Side-chain chemistry at a nanobody interface with YbeY

The site considered here on YbeY, an rRNA maturation RNase from Candidatus Berkelbacteria, posed a problem of mixed chemistry. Aromatic and aliphatic side chains lay among acidic and basic ones, so a binder had to cover nonpolar surface without leaving nearby charges and backbone groups unpartnered. All structures and binding effects described here were predicted by computation, not observed in experiments.

The target sequence was: MGCVKNCKRKTFVIRLKNLSTIKLDEKILYRFSKQIIDKSYHVEIIFVNKKKIKILNQKYRNLNQETDILTFTDEKKDSLHQIIICPEIAEKNSHQYNNNFEKELELLIFHGLQHIIGKHHL

The starting nanobody was: QVQLVESGGGLVQAGGSLRLSCAASGYIDGISTLGWYRQAPGKERELVAGILIELGTTYYADSVKGRFTISRDNAKNTVYLQMNSLKPEDTAVYYCAARIFPRVSLSYWGQGTQVTVSS

This is the structural model for those sequences.
Amino acid sequence: MGCVKNCKRKTFVIRLKNLSTIKLDEKILYRFSKQIIDKSYHVEIIFVNKKKIKILNQKYRNLNQETDILTFTDEKKDSLHQIIICPEIAEKNSHQYNNNFEKELELLIFHGLQHIIGKHHL
Amino acid sequence: QVQLVESGGGLVQAGGSLRLSCAASGYIDGISTLGWYRQAPGKERELVAGILIELGTTYYADSVKGRFTISRDNAKNTVYLQMNSLKPEDTAVYYCAARIFPRVSLSYWGQGTQVTVSS
Repeated sequence: MGCVKNCKRKTFVIRLKNLSTIKLDEKILYRFSKQIIDKSYHVEIIFVNKKKIKILNQKYRNLNQETDILTFTDEKKDSLHQIIICPEIAEKNSHQYNNNFEKELELLIFHGLQHIIGKHHL
Repeated sequence: QVQLVESGGGLVQAGGSLRLSCAASGYIDGISTLGWYRQAPGKERELVAGILIELGTTYYADSVKGRFTISRDNAKNTVYLQMNSLKPEDTAVYYCAARIFPRVSLSYWGQGTQVTVSS
């Protein structure tokens, strides 16, 4: 095995998919996401309604309740990582805390991306 | 405790088609994501396509978008990769991989199936 560095760069891909009924400024959210995660990751950020995220939470966490975010990740950087966000719940939370809706979404995205980046487990 | 078995590889002329299958068995209820990866000789393994099982959302690498389609047959616990308009650059060993939720779970990998595209 030589000490030659791998000259090929991994393709960096962030894909946003809005499956919710709430209109989102995807260009701003994409630009924000690129500032946080490096080019070695493949990440989907998927926005879903309350019913969909509750189904996911029940199936995978055995919790029959709504949640604002779920992150599907593993120990391999080159895996497809997924962040699922419910913008309806984010909007509700922003009103409850008198916060900006777009900032609430950015906080959730930051949380999910940090989870992916920081999980070199175990 | 997930076993993945790929099939459907082979030799095909450029412009041709193949359909790969990934049959999953064992503890399959916990699978959140199934993906197809490929590795050509002397190259890094790369993600080709993926599917988030519960939502049915699909992901494609730019190099295969519009040519490859990932799909799922729930009744058979099988995920497919339909590969159309094949190019010599698609020549690789293709691997199926599964992620188990809820926490950071180990990825499970099949043994791989060879796809060779001749000009």

Residues are numbered sequentially along each chain, not by an antibody scheme. Every change was made in the binder, and each step was built on and compared with the best design so far.

The first step, R99Q+P102M, brought a large predicted loss. In CDR3, R99 had formed a salt bridge with target D74 and a hydrogen bond to the backbone of target L80, while P102 lay against target Y60. The variant could not be placed reliably. Losing the arginine's charge and reach was a plausible cause, although the two changes were not separated.

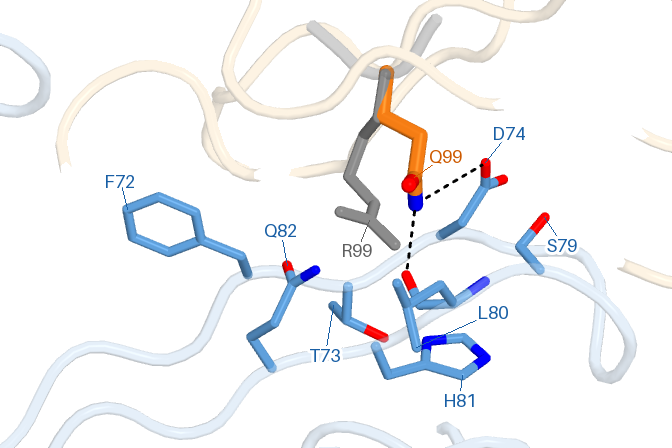
R99Q is shown near target F72, D74 and L80, with the old side chain gray, the new one orange and target residues blue. In every panel, a dashed line is a polar contact in that particular model; the text goes by what most predictions agree on, which may be fewer bonds.

D29I+R99N scored far below the starting design. D29 in CDR1 had only grazed target K59 and Y60, so suspicion again fell on position 99, where a short, neutral asparagine could not replace the salt bridge. No dependable model of the complex emerged, and the starting design was retained.

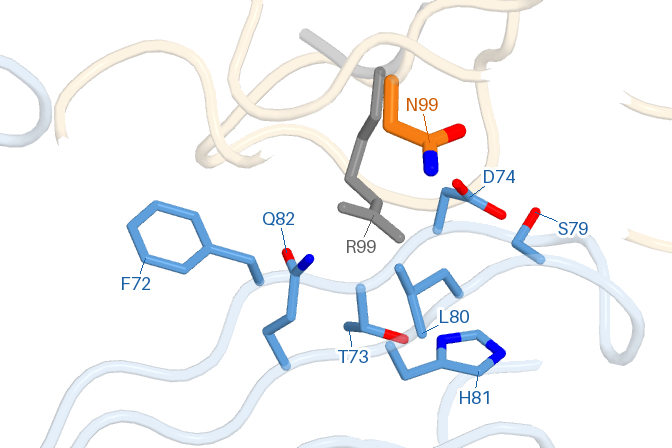
R99N is overlaid on the earlier pose, beside target F72, D74 and L80.

With F101G+P102R, predicted affinity rose. F101 in CDR3 had rested against target Y60, R61 and F72, whereas glycine made a backbone hydrogen bond to that R61. R102 only skimmed target Y60 and R61, and binder T57 gained contact with target K17. Since local packing decreased, the benefit may have come from a more flexible loop. Both changes were carried forward.

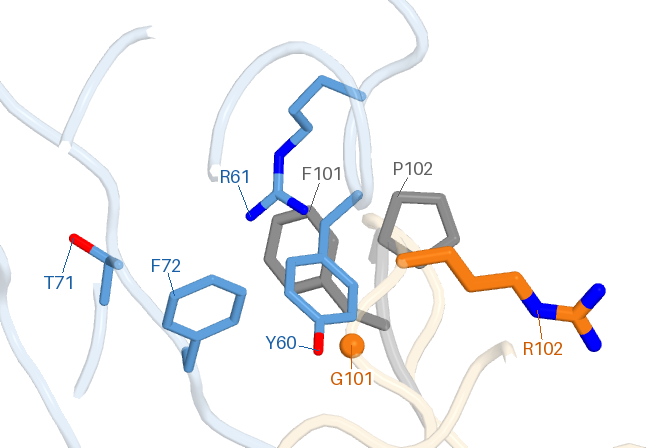
F101G+P102R is shown with target Y60, R61, T71 and F72.

L52F+S107R left predicted affinity about level. In CDR2, the larger ring at 52 extended contact from target Q82 to L56, F72 and I84. In CDR3, R107 replaced a hydrogen bond to target D74 with salt bridges to D74 and D78, but approached the target's positive K76. Binder R99 also lost its salt bridge and G101 its hydrogen bond, perhaps cancelling the gains. The pair was not adopted.

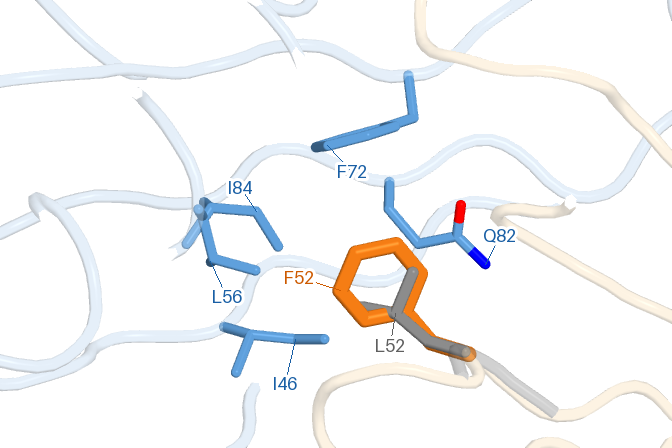
L52F appears among target L56, F72, Q82 and I84.

A large predicted loss followed T33R+G50R. T33 in CDR1 had donated or accepted a hydrogen bond with target Q82, and G50 in CDR2 had sat at the edge of target L80. Two long, charged side chains may have overcrowded this region, but the variant's placement was too uncertain to tell.

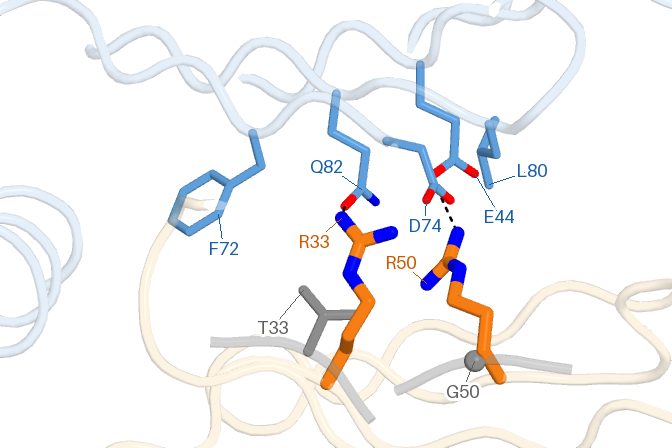
T33R+G50R is drawn with target E44, L80 and Q82.

G50W+Y59A scored far below the best design so far. Tryptophan reached target L80, but alanine gave up the CDR2 tyrosine's packing across target V13, R15, H42, E44 and L80, along with its hydrogen bond to H42. Binder R99 lost its salt bridge too. The added bulk apparently could not compensate, and may itself have been harmful.

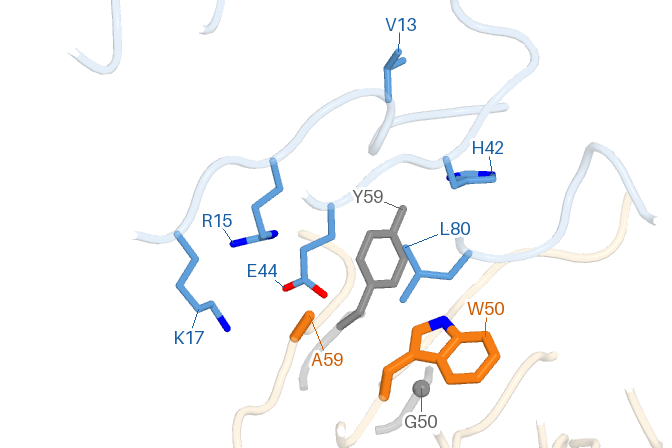
G50W+Y59A is shown against target V13, R15, H42, E44 and L80.

Predicted affinity fell sharply with L55E+G101D. L55 in CDR2 had occupied a hydrophobic patch of target I46, V48 and L56, where a carboxylate would probably be costly to bury. Aspartate at 101 might also have disturbed the backbone bond to target R61. Without a reliable bound structure, neither explanation could be checked.

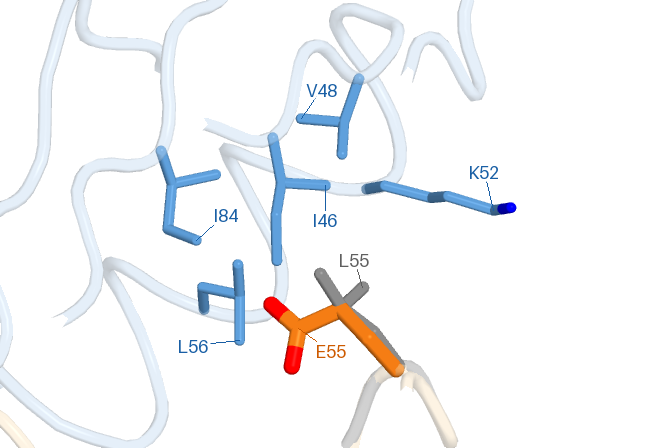
L55E is superimposed on the earlier pose, near target I46, V48, K52 and L56.

G50M+T58E produced a large predicted loss. Methionine settled against target L80, and position 58 kept its backbone hydrogen bond to target K17. However, binder T33 lost its bond to target Q82, and binder T57 left target K17 and I46. This suggested a shifted fit, which a new salt bridge from binder E44 to target K10 did not offset.

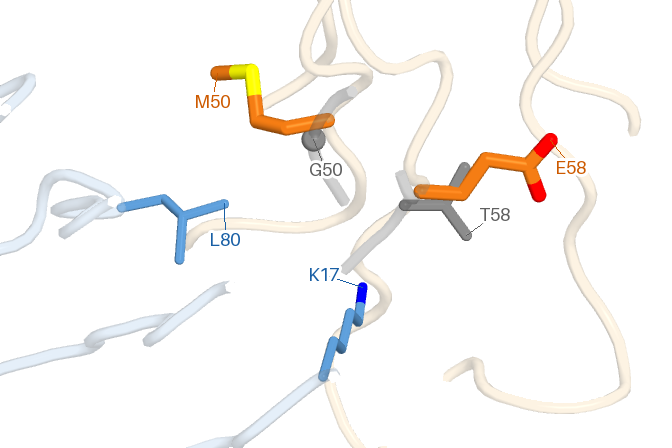
G50M+T58E is shown beside target K17 and L80.

The next step, I28T+L52F+T57V+S107R, gave a predicted gain. F52 added target L56 and F72 to its contact with Q82, while R107 formed a salt bridge with target D74 and a hydrogen bond to S79. Because L52F+S107R alone had been neutral, the difference lay with I28T, T57V or their interplay with that pair. Position 28 made no lasting contact in either form. Valine touched target K17 and I46 as threonine had, and may have better suited their nonpolar surfaces. All four changes were kept.

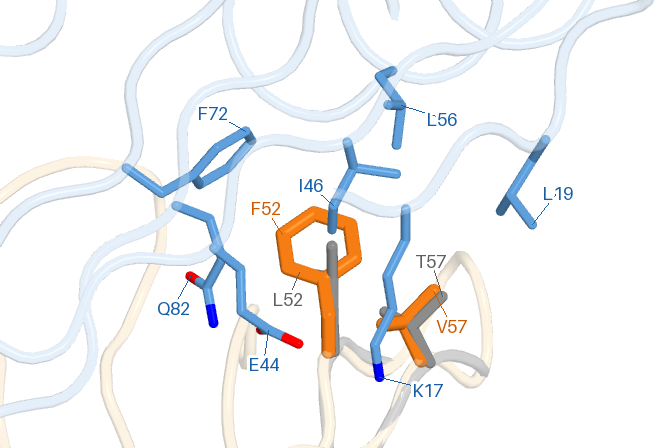
L52F+T57V is drawn with target K17, I46, L56, F72 and Q82.

V57T+G101F+R102P+R107S, which restored four starting residues, scored below the best design so far. T57 kept the same neighbours, and F101 recovered its packing on target Y60, R61 and F72. Position 102, however, lost those same partners and a backbone bond to target T73, and position 107 let go of target D74 and S79. These CDR3 losses probably outweighed the restored ring.

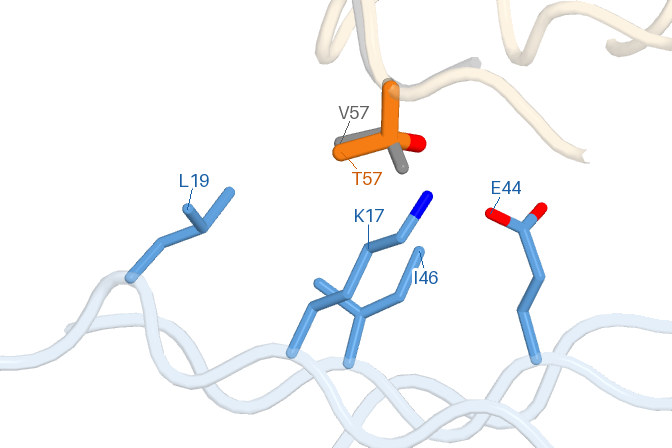
V57T is shown near target K17, L19, E44 and I46.

For S32L+Y59H, the predicted loss was large. Leucine in CDR1 met target Y60 and F72, just as serine had. The smaller histidine held on to target L80 but lost R15, E44 and the hydrogen bond to H42, making it the likelier cause. The bond from binder T33 to target Q82 also disappeared.

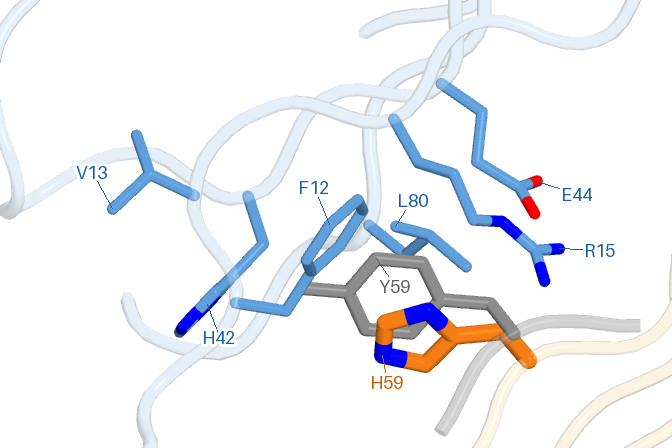
Y59H appears with target R15, H42, E44 and L80.

Predicted affinity fell with Y59F+R107K. Lysine preserved the interactions with target D74 and S79, and phenylalanine preserved the tyrosine's packing. The evident casualty was the hydrogen bond to target H42, which suggested that the hydroxyl mattered, though a cost from lysine could not be excluded.

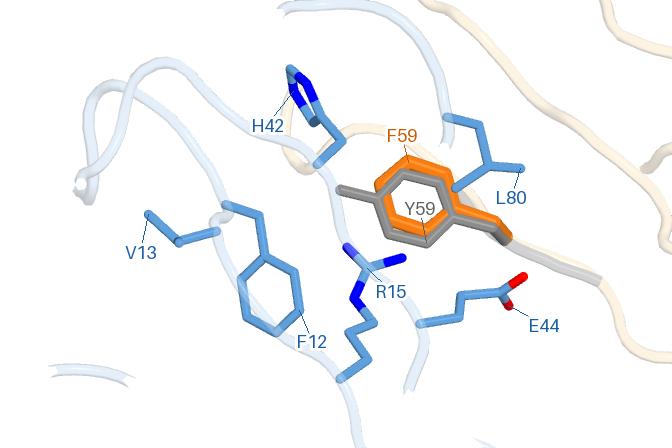
Y59F is drawn beside target R15, H42, E44 and L80.

I31L+R103P scored above the best design so far. Position 31 kept its backbone hydrogen bond to target Y60. Whereas R103 had scarcely reached target T73, proline nestled against target Y60, R61 and F72 and made a main-chain hydrogen bond with T73. Binder T33 also gained packing on target L80 and Q82. Proline may have held CDR3 in a complementary shape, although its effect was not isolated. Both changes were carried forward.

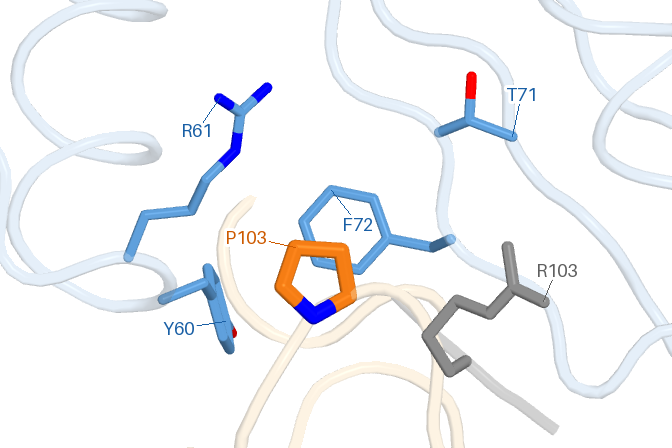
R103P is shown with target Y60, R61, T71 and F72, with the old binder laid onto the new pose.

V57Y+R107N led to a steep fall in predicted affinity. Tyrosine added contacts with target L19 and E44, including a hydrogen bond to the latter. Asparagine still bonded to target D74 but forfeited the salt bridges to D74 and D78, and binder T33 parted from target L80 and Q82. Lost charge pairing, displacement by the larger ring, or both could have been responsible.

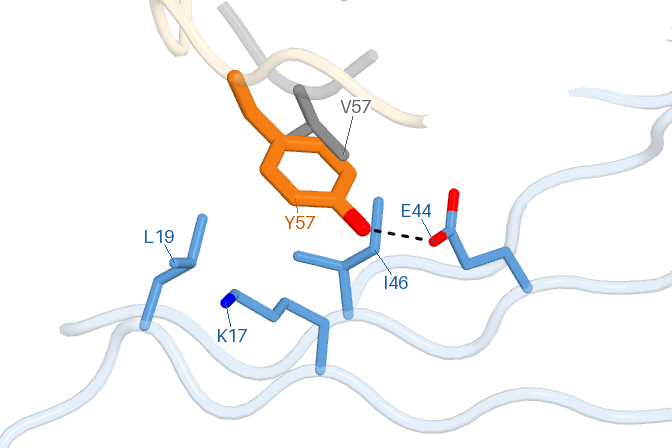
V57Y is shown among target K17, L19, E44 and I46.

G50S+F52L+Y59K+R99Y scored far below the best design so far. It added a side chain near target L80, removed the rings that had met target F72 and R15, and replaced an arginine that had hydrogen-bonded to target S79, Q82 and the backbone of F72 and L80. No trustworthy arrangement was obtained, so the loss could not be apportioned.

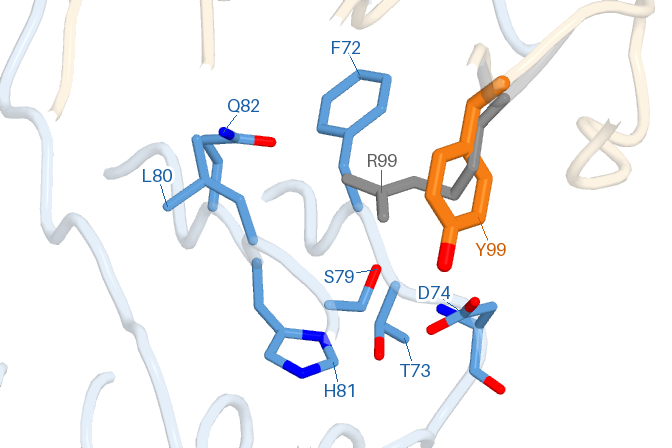
R99Y is overlaid on the earlier pose, near target F72, D74, S79, L80 and Q82.

The best design overall carried I28T+I31L+L52F+T57V+F101G+R102P-free CDR3 changes P102R+R103P+S107R, that is, nine substitutions in all. It scored far above the start, and its interface was modelled with confidence.

Its sequence was: QVQLVESGGGLVQAGGSLRLSCAASGYTDGLSTLGWYRQAPGKERELVAGIFIELGVTYYADSVKGRFTISRDNAKNTVYLQMNSLKPEDTAVYYCAARIGRPVSLRYWGQGTQVTVSS

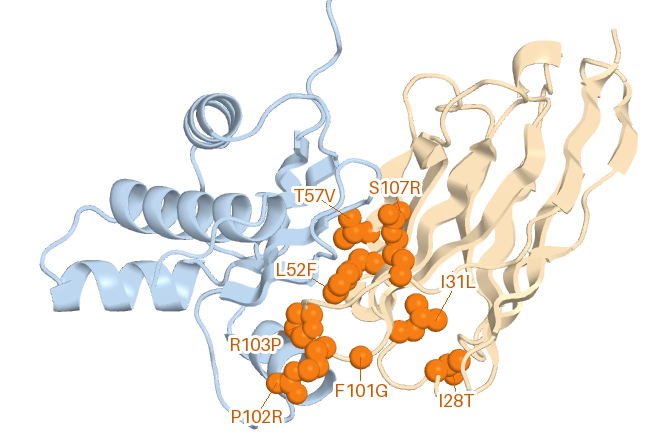
The whole final complex is shown with the target pale blue, the binder pale orange and side chains that differ from the start as orange spheres.

Taken together, the predictions favored a binder that met the target's acidic loop, around D74 and D78, with arginines at 99 and 107. Between them, glycine at 101, arginine at 102 and proline at 103 gave a CDR3 that covered target Y60 and F72 and paired with the backbone of T73. In CDR2 they favored tyrosine at 59, offering both a ring and a hydroxyl for target H42, with nonpolar F52, L55 and V57 over the surface around target I46, L56 and F72. Small binder residues, T33 and G50, suited the space beside target L80 and Q82. Since changes always came in groups, these preferences remained inferences. The predictions argued against replacing binder R99 or Y59, neutralizing 107, placing an acid at 55, or adding bulk at 33, 50 or 57, even where that bulk made new contacts.